Fitting a minibinder to an aromatic and polar site on a DinB family protein

This site on a DinB family protein from Bacteroidota puts aromatic rings right beside histidines, acidic side chains and an arginine. A binder has to cover the rings while offering partners to any polar groups it buries. Every structure and every verdict on binding here comes from computation, not experiment.

Target sequence: MKNFTDSRPKPNEYNSFYKGYIDQVKDDDFYQALSDALTSIVAFYKNIPAGKWEHRYAPDKWTIKELLLHIIDAERIFACRALRIARNDMTPLPAFDESKYTPASKANLRTPGSLIEEYIAVRESTLHLFKYMDDEAIGRIGIASDSPASPRALGFIIAGHELHHVNIIKERYLLQTP

Starting minibinder, 66 residues: MARRLSEVSEEDQERARELVRREMRGDASAEDELNALAERVLPAGPDQAIKFMRAGIETVEEERRR

Predicted starting complex, target first:
């Protein structure tokens, strides 16, 4: 079966800010990378010590609950951008202010289990969105946050954005404890 | 909470403009440095980081038209 998720986006398919996220995705097939996270990254979340979920490594930083729900929110928005552009809807799509979403989400009232369940559900929806995109749809270039975006780039960005934050959790939330 | 775009210091804004000027002069490393600055200054998420970078680009472009 031919799929079109195994080709990396060209630089004109994304804002250069995302290059670091995209480059963190080792698999040239972003669908495979997103799918593998349901095993490897879910296991990582499930193994976060219970006492760490509301830890902030500095007063102005998110808790791990807030950070995970941010990952989930961002995936929904990136997937929506991918959907609309794949459907040839070339309406310029707005930015969102991540710093406003987190306090409104009330993430700290959630259990880790409920957040992980939502992560899995959103990722499964994302995988269905990309599974059947053809070559023309996955490479369309639309505008999001005043920048070029293709569904191909957004697939890599979803994967890389999560890896970026998982590395932050490992390095700043888990390694910095006595 | 996370730093908002309106809270970015003038020093960081000027640093961004200097990196844009370097990039316009053909310094290929300046783009990566600007991306790293934007992430450091606005770590909450990429859309706000991109707005910060765009503001620097627009200011430098206006300077060049004078």
């Amino acid at each position: 079966m031919k799929n079109f998720t195994d080709s990396r986006p060209k630089p004109n398919e994304y804002n250069s800010f995302y290059k670091g996220y995209i480059d963190q995705v080792k698999d040239d097939d972003f669908y495979q990378a997103l799918s593998d996270a349901l095993t490897s990254i879910v296991a990582f979340y499930k193994n976060i010590p219970a006492g760490k979920w509301e830890h902030r490594y500095a007063p102005d930083k998110w808790t791990i609950k807030e950070l995970l729900l941010h990952i989930i929110d961002a995936e929904r928005i990136f997937a929506c951008r991918a959907l609309r552009i794949a459907r040839n809807d070339m309406t310029p799509l707005p930015a969102f202010d991540e710093s406003k979403y987190t306090p409104a989400s009330k993430a700290n009232l959630r259990t880790p289990g409920s957040l992980i369940e939502e992560y899995i559900a959103v990722r499964e929806s994302t995988l269905h969105l990309f599974k059947y995109m053809d070559d023309e749809a996955i490479g369309r270039i639309g505008i999001a946050s005043d920048s070029p975006a293709s569904p191909r780039a957004l697939g890599f960005i979803i994967a890389g954005h999560e890896l970026h934050h998982v590395n932050i959790i490992k390095e700043r939330y888990l390694l910095q404890t006595p | 909470m996370a730093r908002r775009l309106s809270e970015v210091s003038e020093e960081d804004q000027e640093r961004a403009r200097e990196l844009v000027r370097r990039e316009m002069r053909g310094d290929a490393s300046a783009e990566d440095e600007l991306n790293a600055l934007a992430e450091r200054v606005l770590p909450a998420g990429p859309d706000q980081a991109i707005k910060f970078m765009r503001a620097g680009i627009e200011t430098v472009e206006e300077e060049r038209r004078r």

A script picks the swaps, which are always in the binder. Each trial is built on and compared with the working design, meaning the best one so far.

Trial 1 is R4T/N35Y/A38M/P46W. R4 grazes the target's S99, N35 hydrogen-bonds to its S16 backbone, and N35, A38 and P46 all touch its F17, with P46 also meeting Y18 and Y21. Predicted binding is greatly reduced. The variant has no reliable placement on the target, so new contacts cannot be read. Three larger side chains around one ring may simply overcrowd it.

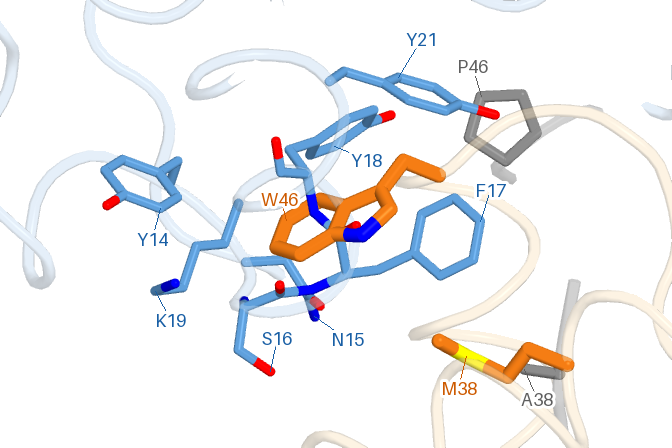
P46W and A38M overlaid on the earlier pose near target F17, Y18 and Y21, with old side chains gray, new ones orange and target residues blue. Only one of the repeated predictions is pictured each time, with dashes for its possible hydrogen bonds; the discussion ignores those that don't recur across predictions.

Trial 2, L42F/A44D/G45M, alters the loop before the binder's third helix. L42 has no lasting contact, A44 touches the target's W62 and bonds through its backbone to H70, and G45 brushes E98. The combination ranks far lower. No dependable complex emerges, and the contacts do not reveal which swap or pairing is responsible.

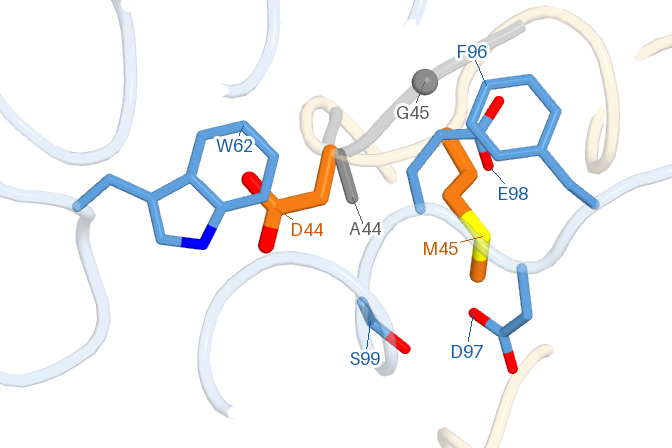
A44D and G45M overlaid on the earlier pose, beside target W62, E98 and S99.

Trial 3 tests I50Y alone. I50, on the third helix, nestles against the target's N15, F17 and Y18. Computed binding goes down sharply, and the docking becomes uncertain. A spot that suits a compact, branched hydrocarbon probably cannot take a long, rigid phenol.

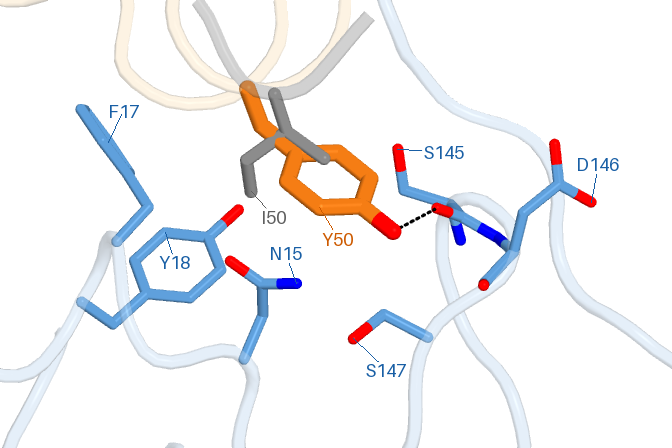
I50Y among target N15, F17 and Y18.

Trial 4 is E31Q/N35E/I50T. On the second helix, E31 and N35 both hydrogen-bond to the target's S16, while I50 covers the neighboring rings. The set is predicted to weaken binding greatly, leaving no trustworthy pose. Glutamate cannot donate a hydrogen bond as asparagine does, and threonine offers less nonpolar surface than isoleucine. Either could matter.

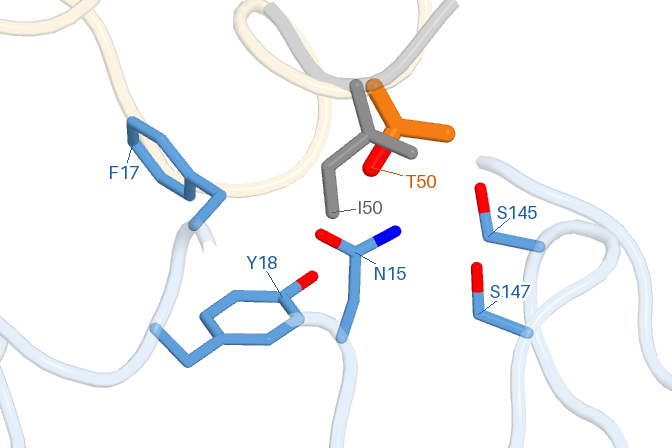
I50T with target N15, F17 and Y18.

Trial 5 makes the single swap A49Y, where the alanine's methyl rests against the target's F17. It is computed to be strongly unfavorable. The model cannot settle the binder in place, plausibly because a methyl-sized space has no room for a second ring.

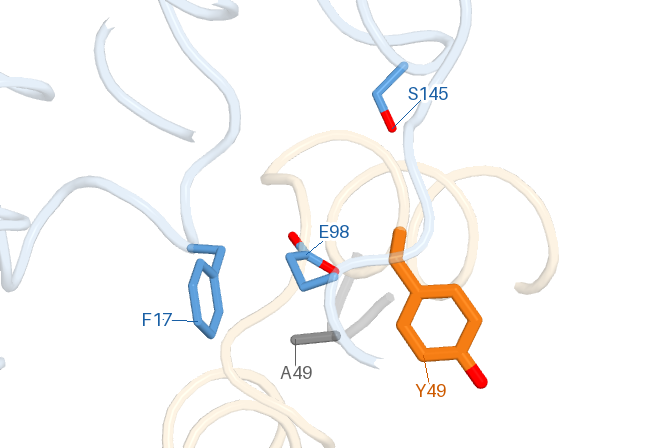
A49Y overlaid on the earlier pose, with target F17, E98 and S145.

Trial 6 is N35K/I50T/R54S. Besides the contacts of N35 and I50 around the target's F17, it involves R54, which hydrogen-bonds to the target's D146 backbone and to S147. The variant ranks far lower and has no clear binding mode. Serine is probably too short to replace the arginine, but the other swaps disturb contacts too, so the cause stays open.

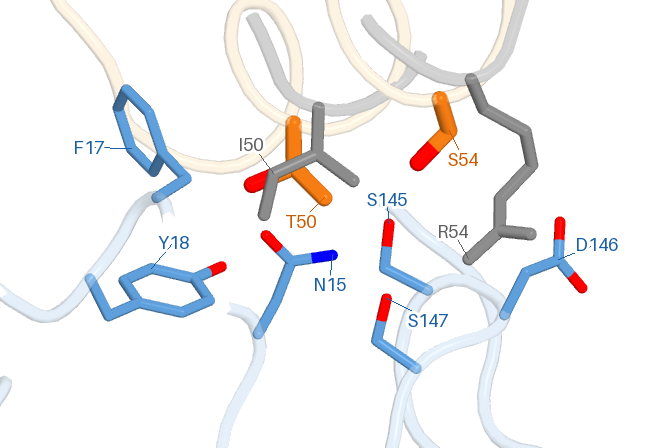
I50T and R54S near target F17, Y18, D146 and S147.

In trial 7, N35D/A38E/Q48L, the first two original residues touch the target's F17 and Q48 lies against its D97. Predicted binding is much reduced, with no credible pose. Two carboxylates beside a phenyl ring and a leucine beside an aspartate look chemically mismatched, though none is tested separately.

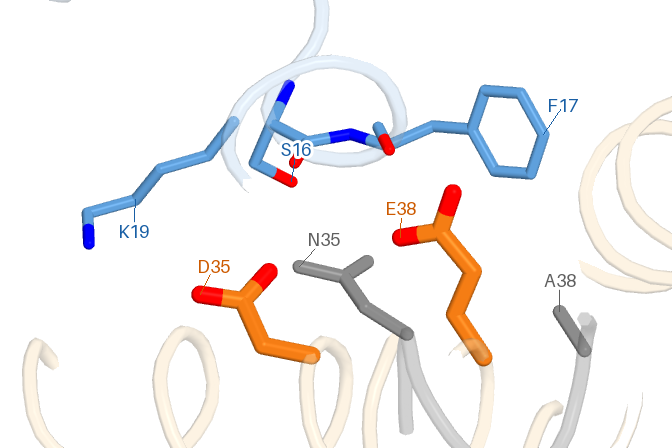
N35D and A38E next to target S16, F17 and K19.

Trial 8, A49N, returns to the methyl on the third helix that touches the target's F17. Computed binding drops steeply, and the placement is again unreliable. Asparagine is much smaller than tyrosine but still larger than alanine, and polar, so this position seems to need something both tiny and nonpolar.

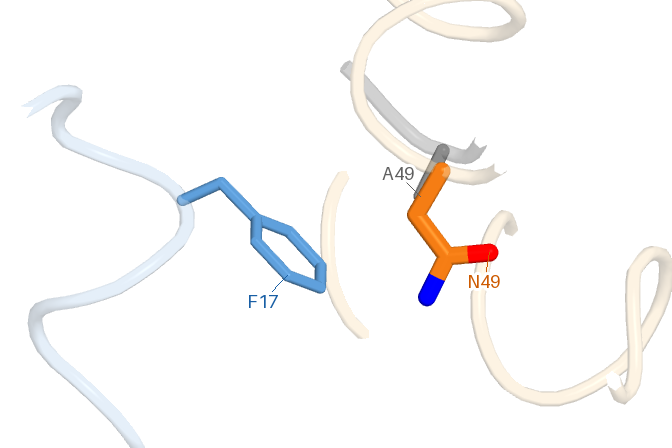
A49N against target F17.

Trial 9 is A38G, which removes the second helix's methyl from beside the target's F17. It ranks lower, by a clear but smaller margin than the earlier variants, and the pose is uncertain. Glycine gives up the contact and tends to loosen helices, either of which could explain the loss.

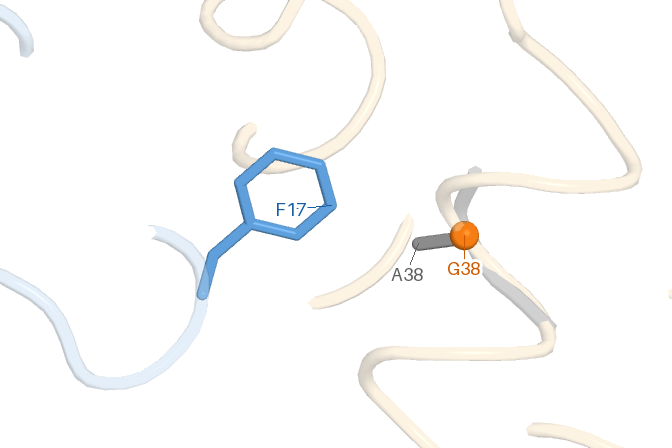
A38G beside target F17.

Trial 10 combines D32F/A38P/E39Q. D32 makes no persistent contact, A38 and E39 touch the target's F17, and E39 also hydrogen-bonds to its H164. The trio is predicted to weaken binding severely, and no convincing complex forms. Proline is the natural suspect, since it lacks the backbone NH that a helix needs, but it is not isolated here.

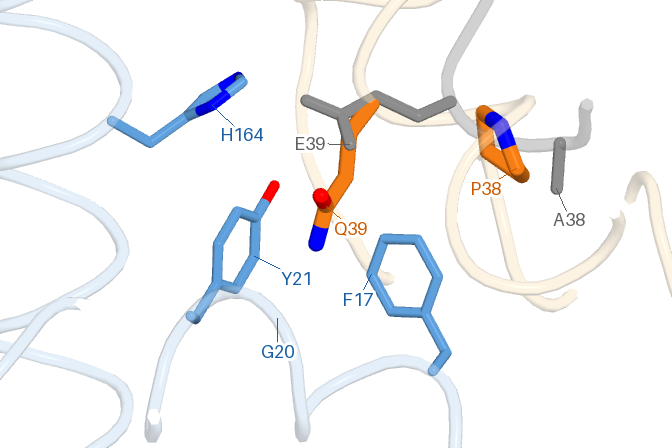
E39Q and A38P with target F17, Y21 and H164.

Trial 11 is A44D/G45M/Q48R/M53Q. The old residues meet, respectively, the target's W62 and H70, E98 (only lightly), D97 and F17. Together the swaps are computed to be highly unfavorable, with no well-defined pose. An arginine near acidic target residues sounds attractive, so simple charge matching does not explain this result.

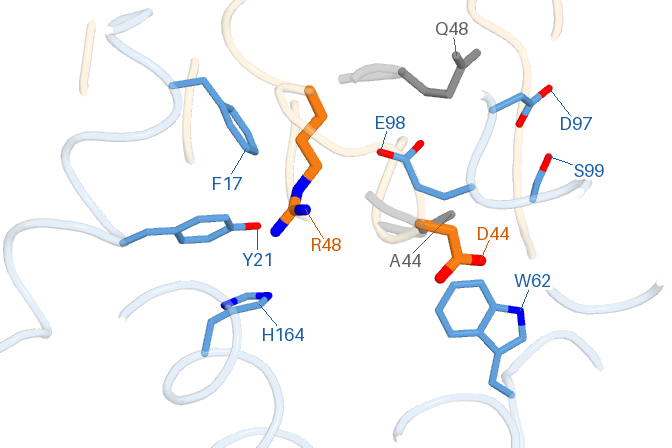
A44D and Q48R overlaid on the earlier pose, near target W62, D97 and E98.

Trial 12 is E39Q/A44D/D47E. E39 contacts the target's F17 and H164, and A44 its W62 and H70. D47 forms a salt bridge with the target's R81, touches A95 and F96, and hydrogen-bonds to the F96 backbone; its own backbone bonds to E98, whose like charge sits close by. Predicted binding is greatly improved, and all three swaps enter the working design.

Q39 and D44 keep their predecessors' contacts. E47 retains the salt bridge and the hydrogen bonds, adds bonds to the target's Y18 and S145, and rests against E98 without the close approach of like charges. The binder's P46 also gains contact with the target's H161. The extra methylene likely carries the carboxylate to better partners, though the gain belongs to the set. E39Q and A44D both appeared in lower-ranked variants, so a poor combination does not condemn each member.

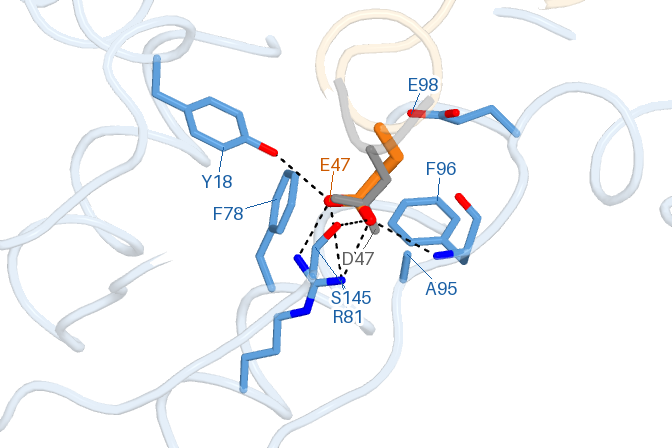
D47E among target Y18, R81, F96, E98 and S145.

Trial 13 applies N35K/Q39Y/A49D/I50L. All four original residues touch the target's F17, with N35 also bonding to S16 and the F17 backbone, and Q39 to H164. Computed binding falls a long way, and the binder has no secure placement. A charge at the tight position 49 is a plausible cause, but so much changes around the ring that I50L cannot be judged by itself.

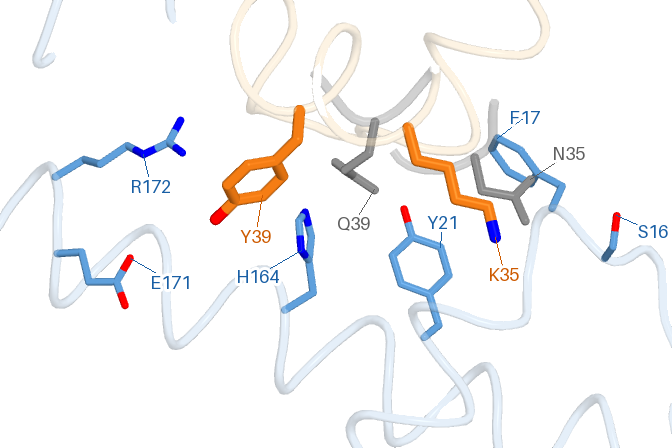
N35K and Q39Y near target S16, F17, Y21 and H164.

Trial 14 is I50D alone, replacing the isoleucine that lies against the target's N15, F17 and Y18. It ranks far lower and yields no reliable pose. Aspartate presumably loses the nonpolar contact and is costly to remove from water. Taken with I50Y, this suggests that both shape and hydrophobicity count here.

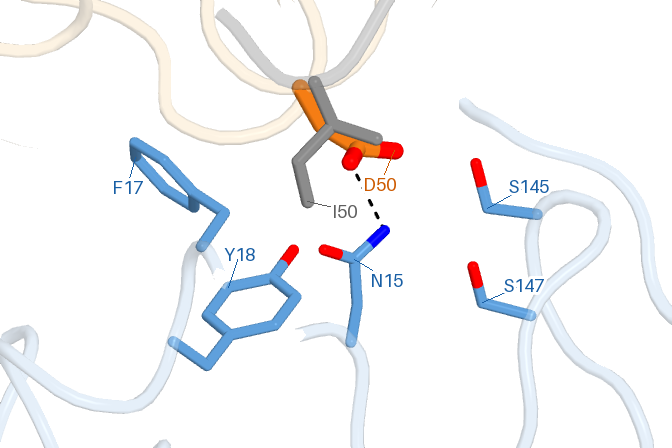
I50D facing target N15, F17 and Y18.

Trial 15 tests M53Q, one turn further along the third helix, where methionine touches the target's F17. The swap is predicted to strengthen binding and is carried forward. Q53 gives up the ring contact and hydrogen-bonds to the target's N15 and S16. This position seems to lie at the polar rim of the aromatic patch, where an amide of similar length finds partners that methionine cannot use well.

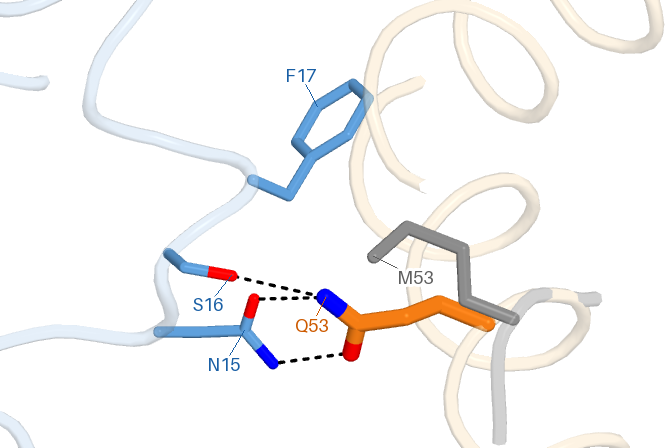
M53Q with target N15, S16 and F17.

Trial 16 is Q13R/E23L/G45M/T59V. Of the old residues, only G45 reaches the target with any regularity, just skimming E98. Predicted binding is improved, and all four swaps join the working design. M45 now lies against the target's W62, E98 and S99, while the other three still make no steady contact. The binder's Q48 gains hydrogen bonds to the target's E98 and F96 backbone, and R54 regains one to S147, though Q53 loses its bond to N15.

Methionine filling space beside the tryptophan is the most visible explanation, but the other swaps could help indirectly. G45M also featured in trials 2 and 11, so its value may depend on its company. With A44D, G45M and M53Q now all accepted, Q48R becomes the leading suspect in trial 11, although the background differs.

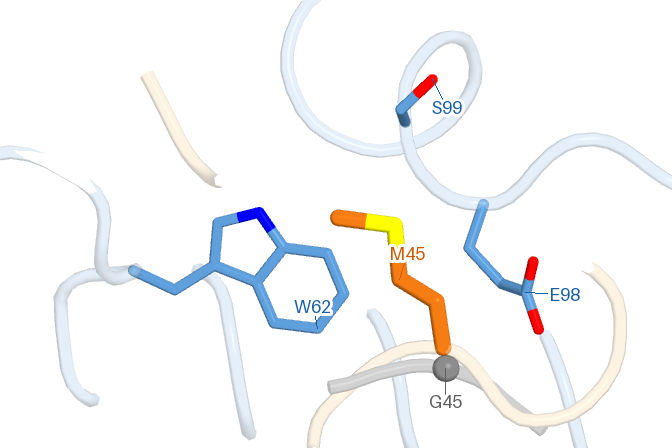
G45M beside target W62, E98 and S99.

Trial 17 is N35V/P43E/D44Q/M45S. N35 bonds to the target's S16, the backbones of P43 and D44 bond to its H164 and H70 respectively, and D44 and M45 touch its W62. The set is computed to be very unfavorable, with no dependable pose. Valine's side chain cannot hydrogen-bond, serine covers less than methionine, and losing proline may relax the loop, so several causes are possible.

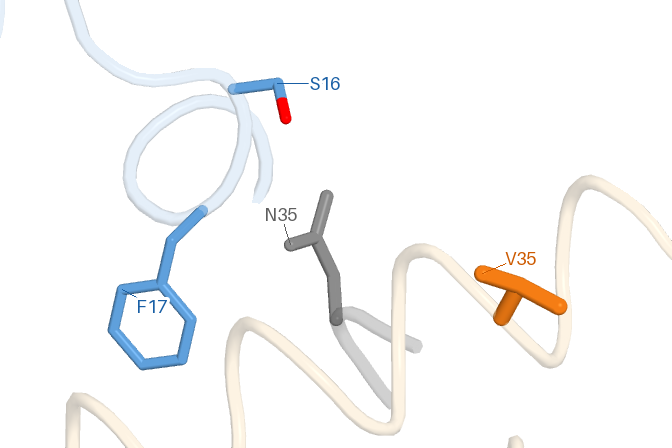
N35V overlaid on the earlier pose, next to target S16 and F17.

Trial 18 is N35M/A38M/A49F, at three positions that touch the target's F17, with N35 also bonding to S16. Computed binding goes down heavily, and the model finds no convincing arrangement. As in trials 1 and 5, added bulk around this ring probably obstructs the fit, however hydrophobic it is.

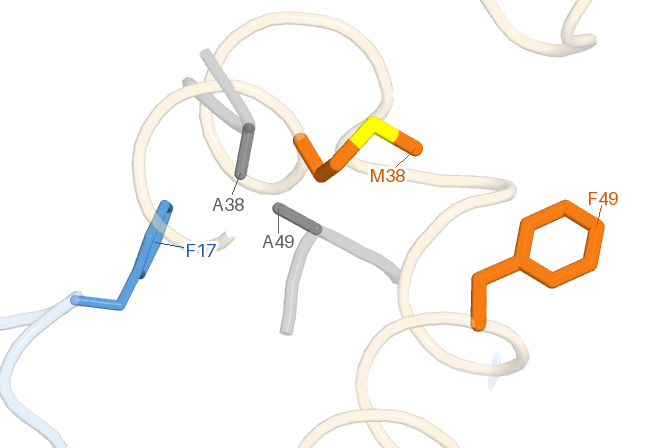
A49F and A38M overlaid on the earlier pose around target F17.

The best design overall is the one from trial 16, carrying Q13R/E23L/E39Q/A44D/G45M/D47E/M53Q/T59V. It ranks far higher than the start, and its interface is predicted with confidence.

Final sequence: MARRLSEVSEEDRERARELVRRLMRGDASAEDELNALAQRVLPDMPEQAIKFQRAGIEVVEEERRR

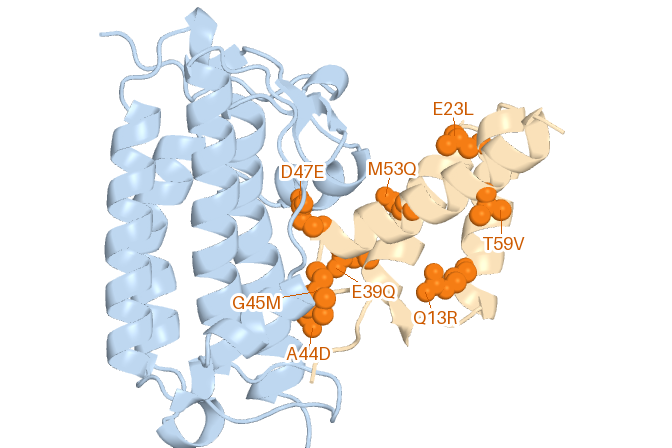
The final complex, with the target pale blue, the binder pale orange and side chains that differ from the start as orange spheres.

The predictions favor a close fit around the target's F17, made by binder positions 35, 38, 39, 46, 49 and 50. Single swaps support alanine at 38 and 49 and isoleucine at 50. Proline at 46 and asparagine at 35 are sensible to keep, although they were only changed in groups. At the rim, E31 and N35 supply hydrogen bonds to the target's S16. Glutamine is favored over methionine at 53, though it has no steady contact in the final model.

On the polar side, the models favor glutamate at 47, reaching the target's R81, Y18 and S145, and glutamine at 48 for its F96 backbone and E98. The binder's loop presents backbone groups at 43 and 44 to the target's histidines and a methionine at 45 to its W62. Binder R54 and R3 hold the edges, at the target's S145 and S147 and at its D60 respectively.

For predicted binding, avoid bulky or polar replacements at 49, an aromatic or acidic residue at 50, and glycine at 38. Be wary of proline in the second helix and of several enlargements around the target's F17 at once.